Client: The target is the rubrerythrin diiron-binding domain-containing protein from a Clostridiales bacterium, possibly one domain of it, and the binder is an 81-residue minibinder. I want to learn which replacements suit this target.
Target sequence: MVDKTKLTSAQAVYVAARMEQRAVNLYERAQMVFALGEMKPVIEGLLHEERAHLDTFQRLQKMEGQVAPDDAQILDAEAENVPFTGGLMGAVREGAFDSILSLLIYAADEEERAMAFYRAQAQTAQGDTRETFLLIARQEQRHLERLQQQISQLQEDMNA
Starting binder sequence: QKIELSKEDGEKFVKGVELMEKLAEKDPEFKKAFERFQEYEEGAIEKGEKAAERLKKGERKVDEDEYDILLTVLAYLKNNQ

The two are predicted to dock like this:
Amino acid sequence: MVDKTKLTSAQAVYVAARMEQRAVNLYERAQMVFALGEMKPVIEGLLHEERAHLDTFQRLQKMEGQVAPDDAQILDAEAENVPFTGGLMGAVREGAFDSILSLLIYAADEEERAMAFYRAQAQTAQGDTRETFLLIARQEQRHLERLQQQISQLQEDMNA
Amino acid sequence: QKIELSKEDGEKFVKGVELMEKLAEKDPEFKKAFERFQEYEEGAIEKGEKAAERLKKGERKVDEDEYDILLTVLAYLKNNQ
């Protein structure tokens, strides 16, 4: 059973791993779409960091235990990551890949949601799980700040 | 459900699929992303290739999965030309 207002540690870590998997998939798709663009190194850097976050949460899943399959389906909707309904195809339809600026704006929104989730889960988590949520939330904050700087620069260049 | 493409979008879809395949042959990182796209969107590359073949023959209708692949291909063309 899933209480969306109070996830267990295993459920919270499961959702975190799915959110990081979504972030990895986003930047892998972006690598493809923007393969010949000037921002390729930025996308590669973000992808590298999100893969490290995913790996961290996957290791934490092993410590927290498995989530029941029925609960996982509910939690996948919570993570906004539904494997068979296209995952990132929603992002494509929303125009996330229409330009590098659109991608950075979409990515900043995703990073902000992840940061908020990790901070919220840290409030009720304990031990290593709490510290992991706090650490990764700080890393997501730095990603968000970096993305916001890139967005501002691109918008200034377009207006010049 | 079926979505009817403009002639222009159909031609862009065909061109984009060909260009992405050629890039995958030459760029190992793009190839990894291309293969993960296929894995995550089960059969996306094969579906796109089959849809492109039908569009070359004059068919203009695609299903929703093929339309989502089209949107990705159009994004690629817009940002790499």
Where does the binder sit, and what do the predictions rest on?

Consultant: Every effect I report comes from an interface score computed by a structure prediction model; the structures are computed too, and nothing is measured. The site is a helical surface with a loop at each end. Its greasy part includes target Met32, Val33, Phe34, Met89 and Val92, while Glu28, Arg29, Lys40 and Arg93 supply charge. The binder covers it with helix 1, helix 2 and helix 4. Met20, Phe30, Ala33 and Phe37 gather around target Met32, and Leu71, Ala75 and Tyr76 lie over Val92, Val33 and Phe97. Binder Arg36 pairs with target Glu28, Glu41 with Arg29, Asp68 with Arg93, and Asp27 with Lys40. Near the end of helix 4, the side chains of Asn79 and Asn80 hydrogen-bond to target backbone.

Client: The first design combines Met20→Val in helix 1 with Leu71→Gly in helix 4. What happens?

Consultant: The pair is predicted to impair binding, so the parent sequence stays. In the parent, Met20 rests on target Met32, and Leu71 on Val92 and Arg93. The variant's placement is too uncertain to read new contacts. Both replacements shrink a greasy side chain, and glycine removes it entirely, so lost packing is a plausible cause, though the two are not separated.

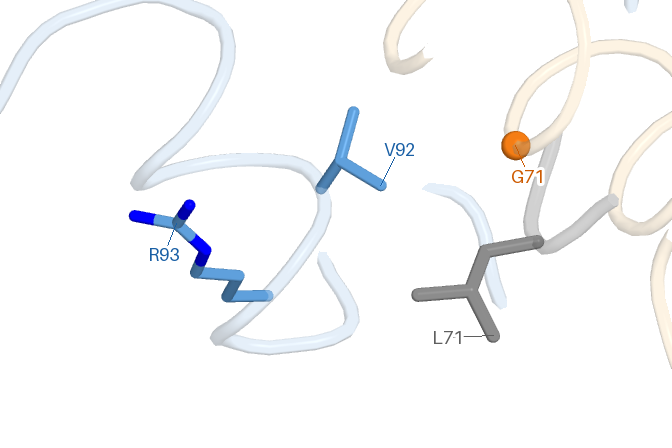
Leu71→Gly near target Val92 and Arg93, with the old side chain in gray, the new one in orange and the target's residues in blue. Dashes in these pictures mark polar contacts in a single prediction; the text goes by what most predictions agree on, which may be fewer bonds.

Client: Next come Asp27→Asn in a loop, Ala33→Leu in helix 2 and Ala75→Pro in helix 4.

Consultant: Together they are predicted to be deleterious, and the parent sequence is kept. Asp27 pairs with target Lys40, Ala33 touches Met32, and Ala75 sits on Val33 and Phe97. Asparagine gives up the negative charge, and proline tends to disrupt a helix; either may contribute. No reliable interface is modelled, so leucine at 33 can't be judged from this design.

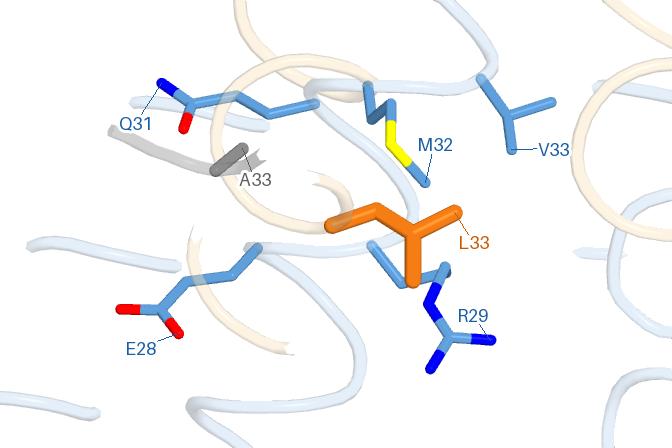
Ala33→Leu near target Glu28, Arg29, Gln31, Met32 and Val33, with the variant laid onto the earlier design's pose.

Client: What about Leu23→Ile in helix 1 with Phe34→Trp in helix 2?

Consultant: This design is predicted to impair binding, and the parent sequence carries on. Both residues are at the margin of the interface: Leu23 has slight contact with target Ala35 and Leu36, Phe34 with Met32. The larger tryptophan may be hard to fit, but the contacts don't settle the matter, since the new pose is not trustworthy.

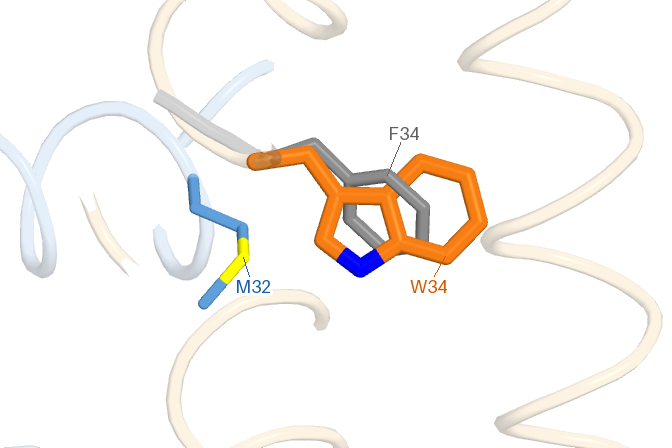
Phe34→Trp near target Met32, with the variant laid onto the earlier design's pose.

Client: And Met20→Phe together with Asn80→Asp?

Consultant: Strongly deleterious, by prediction; the parent sequence remains. Met20 covers target Met32, while the side chain of Asn80 hydrogen-bonds to the backbone of Val33 and Leu36. Aspartate is similar in size to asparagine but brings a negative charge and loses the amide, which may cost those bonds. The bulkier phenylalanine could also be at fault, and the model gives no dependable contacts to decide.

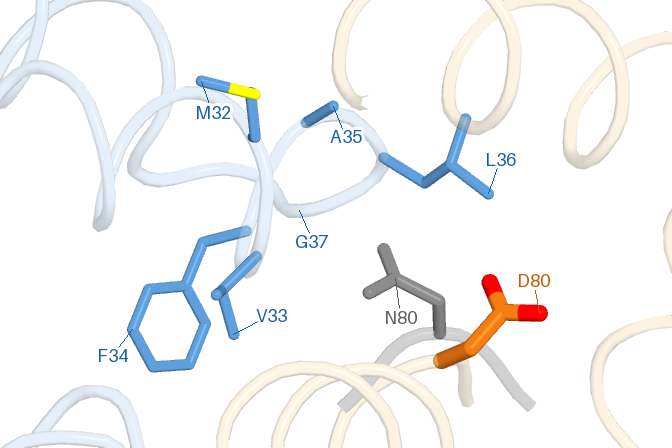
Asn80→Asp near target Met32, Val33, Phe34, Ala35, Leu36 and Gly37.

Client: The next design has Glu29→Ile and Phe37→Tyr in helix 2, plus Lys78→Met in helix 4.

Consultant: It is predicted to impair binding by a large margin, so none of the three is adopted. Phe37 lies against target Arg29 and Met32; Glu29 and Lys78 only graze Gln31 and Asp98. Tyrosine adds a polar hydroxyl to a ring in a largely greasy spot, which may be unwelcome. Two charged residues also disappear, however, and the uncertain pose leaves the cause open.

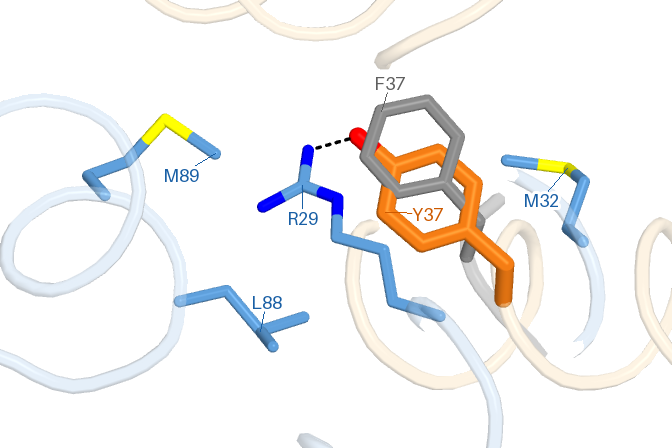
Phe37→Tyr near target Arg29, Met32, Leu88 and Met89.

Client: Now three replacements in helix 4: Glu64→Asn, Asp68→Met and Asn80→Asp.

Consultant: Binding is predicted to suffer badly, and the parent sequence stands. Glu64 lies near target Arg93, Asp68 pairs with that same arginine, and Asn80 holds the backbone of Val33 and Leu36. Two negative charges near Arg93 are lost, a likely penalty. Asn80→Asp is again part of a strongly deleterious design, but again not alone.

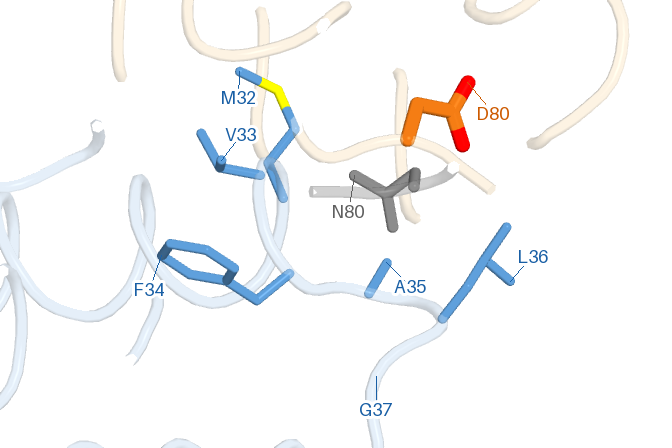
Asn80→Asp, from the design that also carries Glu64→Asn and Asp68→Met, near target Met32 through Gly37.

Client: How do Asp68→Phe and Thr72→Val fare, both in helix 4?

Consultant: They are predicted to be neutral, and the parent sequence is retained. Asp68 loses its salt bridge with target Arg93, but Phe68 packs against Arg29, Val33 and Phe97, and Val72 against Met32. The binder also settles in a different pose. New greasy contact may offset the lost charge pairing, though only by way of that shift.

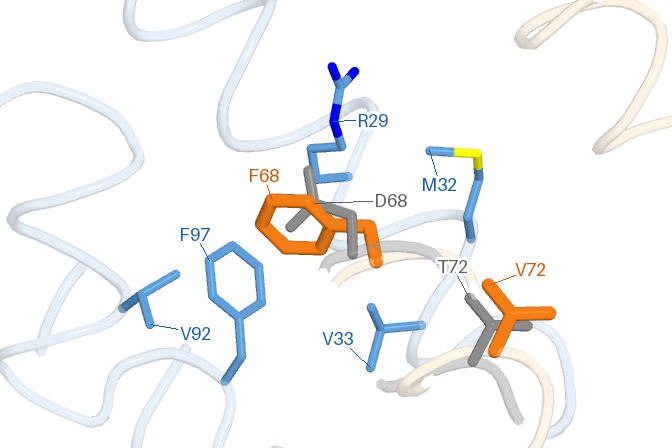
Asp68→Phe and Thr72→Val near target Arg29, Met32, Val33, Val92 and Phe97, with the old binder laid onto the new pose.

Client: Consider Phe37→Ala with Asn80→Leu.

Consultant: The combination is predicted to be deleterious; the parent sequence is unchanged. Alanine is far too small to replace the ring over target Arg29 and Met32. Leucine can't form the side-chain hydrogen bonds that Asn80 makes to the backbone of Val33 and Leu36. Either loss could explain the result, and the variant's own contacts are too unsure to help.

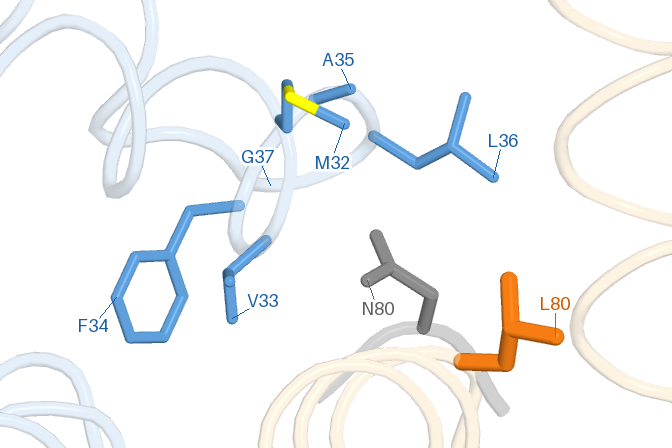
Asn80→Leu near target Met32, Val33, Phe34, Ala35, Leu36 and Gly37.

Client: And Asp68→Ile with Asn79→Val?

Consultant: Predicted to impair binding, so the parent sequence continues. Asp68 pairs with target Arg93, and Asn79 packs on Phe34 while hydrogen-bonding to the backbone of Phe97. Both new side chains are greasy and can do neither polar job, which probably matters. The variant's position is not modelled with confidence.

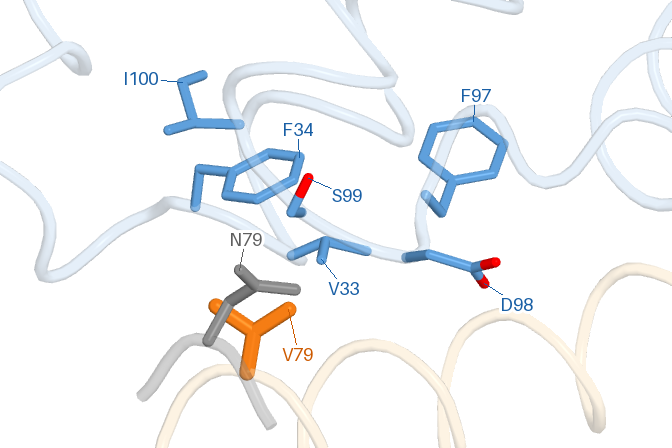
Asn79→Val near target Val33, Phe34, Phe97, Asp98, Ser99 and Ile100.

Client: Next, Ile69→Leu and Tyr76→Lys in helix 4.

Consultant: This design is predicted to be deleterious and is set aside. Tyr76 lies over target Val33, whereas Ile69 has only a light touch on Met89. Lysine swaps an aromatic ring for a flexible positive charge beside a greasy residue, the likelier problem of the two. That remains an inference, as the new contacts can't be resolved.

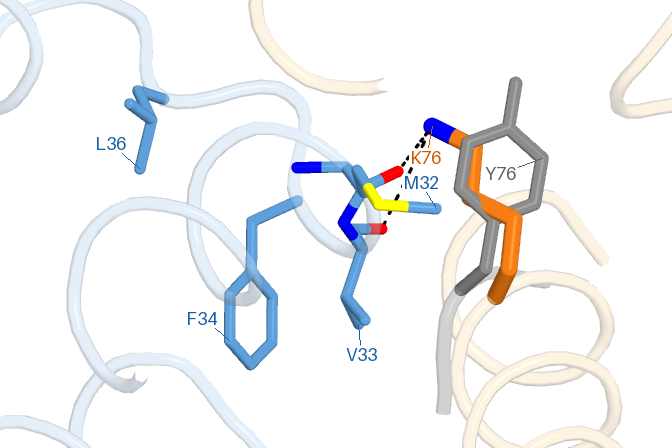
Tyr76→Lys near target Met32, Val33, Phe34 and Leu36.

Client: What do Tyr40→Glu, at the end of helix 2, and Tyr76→Phe do?

Consultant: Together they are predicted to improve binding, and both are carried forward in a new parent sequence. Tyr40 sits on target Asn25; Glu40 instead forms a salt bridge with Arg29. Phe76 keeps the packing on Val33. Binder Glu64 also gains a salt bridge with Arg93, while Glu41 and Leu71 lose some packing. The added charge pairing may be the benefit, but the two replacements are not tested apart.

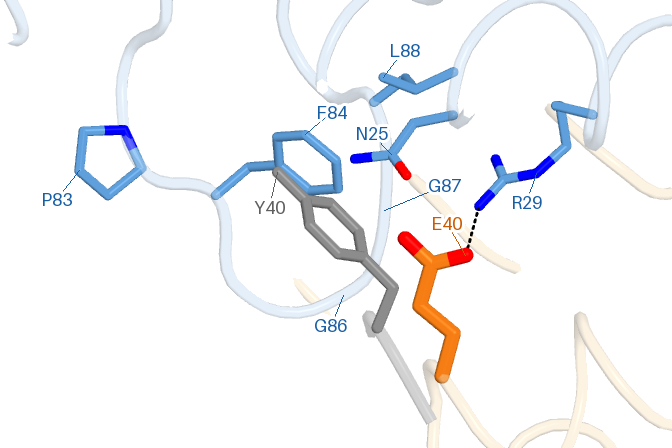
Tyr40→Glu near target Asn25, Arg29, Pro83, Phe84, Gly86, Gly87 and Leu88.

Client: On that parent, Arg36→Pro in helix 2 and Asn80→Gln.

Consultant: Strongly deleterious, according to the prediction, and the parent sequence holds. Arg36 has a salt bridge with target Glu28, though it also lies near the like-charged Arg51. Proline removes that charge and is poorly suited to a helix. Glutamine keeps the amide but is longer than asparagine, so it may not fit the same backbone contacts. The design can't apportion the blame.

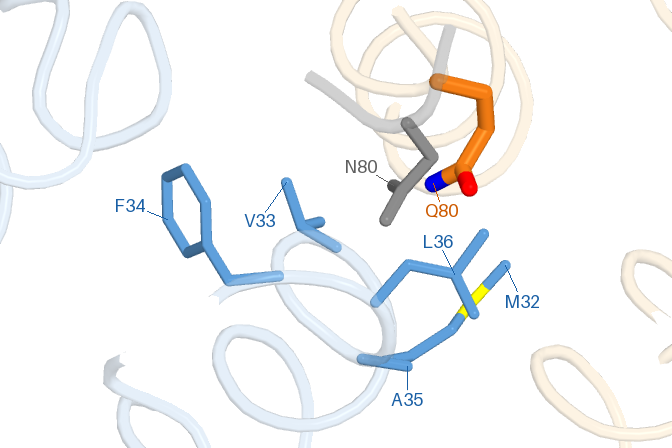
Asn80→Gln near target Met32, Val33, Phe34, Ala35 and Leu36.

Client: Then Ile3→Val in the first loop, with Phe76→Tyr restoring the original residue in helix 4.

Consultant: The effect is predicted to be neutral, and the parent sequence keeps Ile3 and Phe76. Ile3 barely meets target Arg93, and Val3 has no lasting contact. Position 76 packs on Val33 with either ring, which suggests that the aromatic surface matters more there than the hydroxyl.

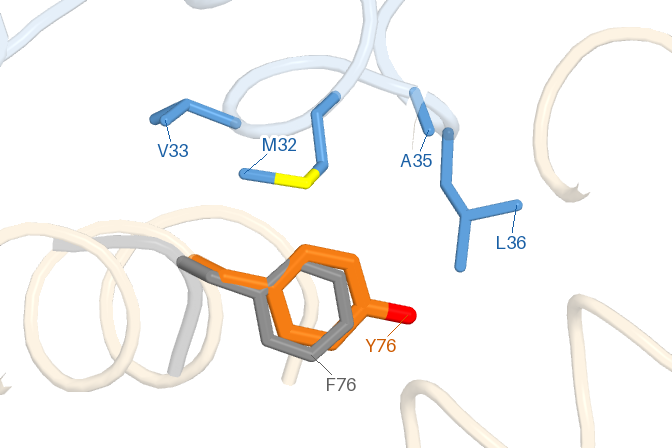
Phe76→Tyr near target Met32, Val33, Ala35 and Leu36.

Client: Now Ile3→Phe, Ala33→Leu and Leu71→Met.

Consultant: The trio is predicted to be beneficial, and all three enter the parent sequence. Phe3 now packs on target Met89 and Arg93, Leu33 reaches Gln31 as well as Met32, and Met71 stays on Val92. Glu64 gains contact with Met89, while Asp27 loses its salt bridge with Lys40. Larger greasy side chains probably cover more of the surface, but no single one can take the credit.

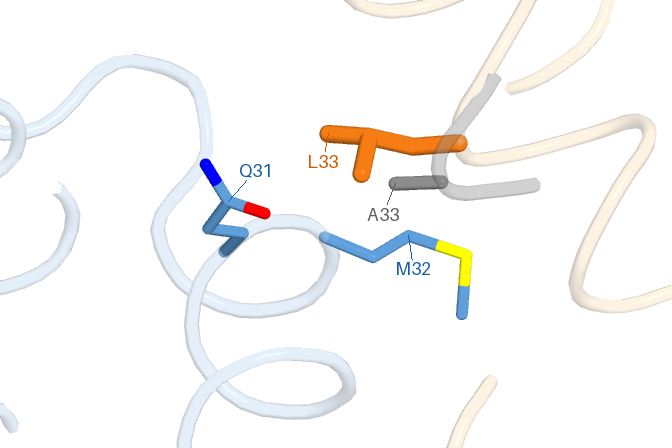
Ala33→Leu near target Gln31 and Met32.

Client: Glu40→Gly and Asn80→Gly come next.

Consultant: They are predicted to be neutral, so the parent sequence retains Glu40 and Asn80. Glu40 gives up its salt bridge with target Arg29, but also its closeness to like-charged Glu28. Asn80 gives up its hydrogen bonds to the backbone of Val33 and Leu36. Elsewhere, Asp27 regains its pairing with Lys40 and Phe76 reaches Leu36, which may compensate. Neither side chain, then, looks strictly indispensable here.

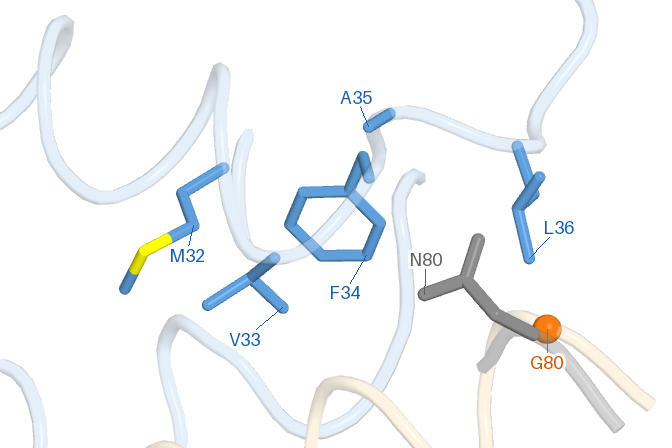
Asn80→Gly near target Met32, Val33, Phe34, Ala35 and Leu36.

Client: And Phe3→Ala with Asn79→Thr?

Consultant: Binding is predicted to be greatly impaired, and the parent sequence is kept. Ala3 loses all steady contact with target Met89 and Arg93. Thr79 still packs on Phe34, and on Ala35, but no longer hydrogen-bonds to the backbone of Phe97. Binder Lys78 and Asn80 each lose a backbone hydrogen bond too. The small alanine and the missing amide are both credible causes.

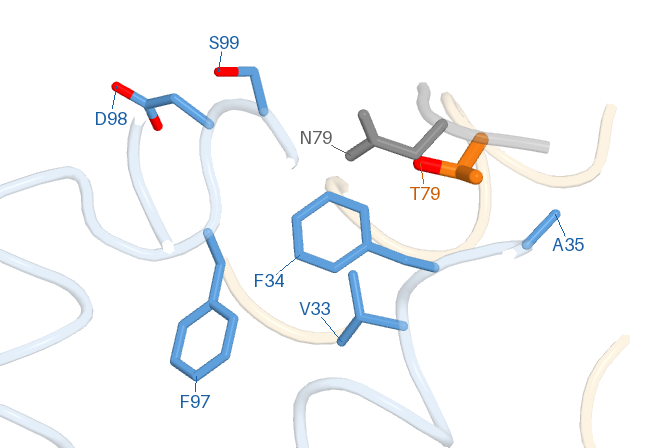
Asn79→Thr near target Val33, Phe34, Ala35, Phe97, Asp98 and Ser99.

Client: What of Glu29→Asp, Leu33→Glu and Glu64→Lys?

Consultant: This design is predicted to be strongly deleterious, and the parent sequence is untouched. Glu29 now pairs with target Lys40, Leu33 covers Gln31 and Met32, and Glu64 packs on Met89. Lysine at 64 reverses the charge in the neighborhood of Arg93, a reasonable suspect. With three replacements and no reliable pose, glutamate at 33 can't be singled out.

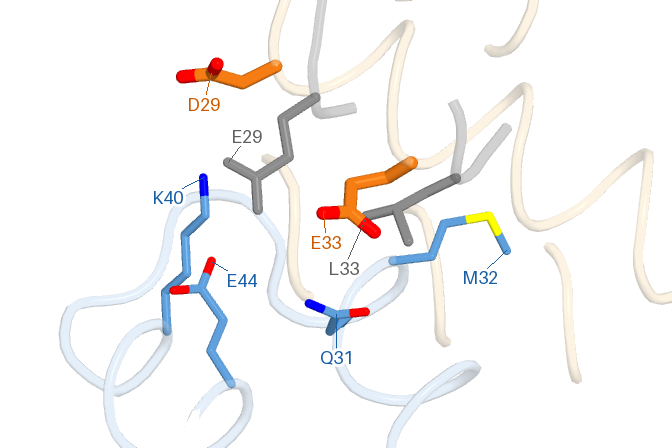
Leu33→Glu and Glu29→Asp near target Gln31, Met32, Lys40 and Glu44, with the variant laid onto the earlier design's pose.

Client: Finally, Leu19→Met in helix 1 with Leu33→Glu.

Consultant: The pair is predicted to improve binding, and both replacements are adopted. Glu33 keeps packing on target Gln31 and Met32 and adds a salt bridge with Lys40, despite lying near like-charged Glu44. Glu29 loses its own pairing with Lys40. Met19 only brushes Leu36, so the new charge pairing is the likelier source of the gain, though this is not isolated. Since Glu33 is tolerated here, the previous design's failure may owe more to its other replacements.

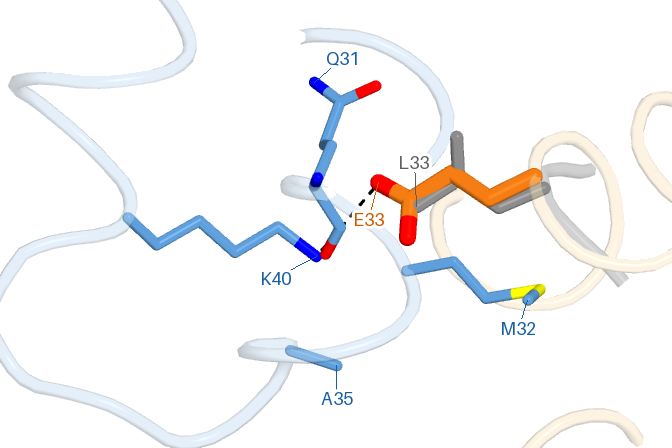
Leu33→Glu near target Gln31, Met32, Ala35 and Lys40.

Client: Which sequence is best overall?

Consultant: The last one, which carries Ile3→Phe, Leu19→Met, Ala33→Glu, Tyr40→Glu, Leu71→Met and Tyr76→Phe. It is predicted to bind far better than the start, with a confidently modelled interface, but whether it truly binds is unknown.
Final binder sequence: QKFELSKEDGEKFVKGVEMMEKLAEKDPEFKKEFERFQEEEEGAIEKGEKAAERLKKGERKVDEDEYDILMTVLAFLKNNQ

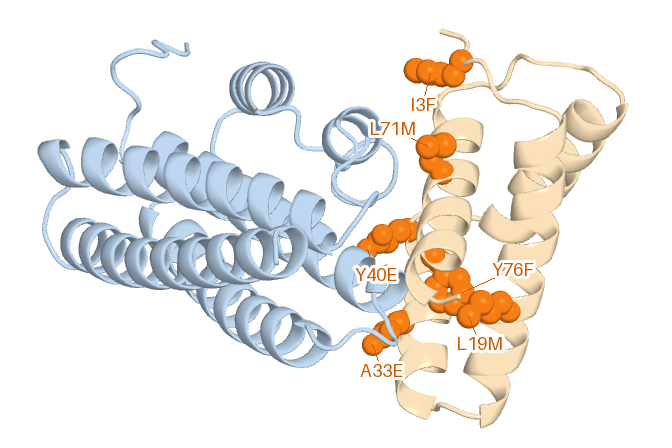
The whole final complex, with the target in pale blue, the binder in pale orange and the side chains that differ from the start as orange spheres.

Client: What does this target want from a binder?

Consultant: The predictions favor greasy side chains of the right size over the target's greasy surface. Around Met32, that means methionine at binder position 20 and phenylalanine at 37; every design that alters either one fares worse, though always with other replacements present. Position 76 favors an aromatic ring over Val33, with phenylalanine and tyrosine looking interchangeable. Leucine or methionine suits 71 beside Val92, and phenylalanine at 3 covers Met89 and Arg93.

The charged rim favors opposite charges: glutamate at 33 for Lys40, arginine at 36 for Glu28, and acids at 40, 41, 64 and 68 around Arg29 and Arg93. These are not all equally firm. Glycine at 40 is neutral in its one design, and phenylalanine at 68 is tolerated when the pose shifts.

At the end of helix 4, asparagine at 79 and 80 suits the exposed backbone of Phe97, Val33 and Leu36. Aspartate, glutamine and leucine at 80 all appear in designs that lose, yet glycine appears in a neutral one, so that preference is moderate. What to avoid, with the doubt that combined replacements leave, is proline within the helices, lysine at 64 or 76, and small residues where a large greasy side chain covers the target.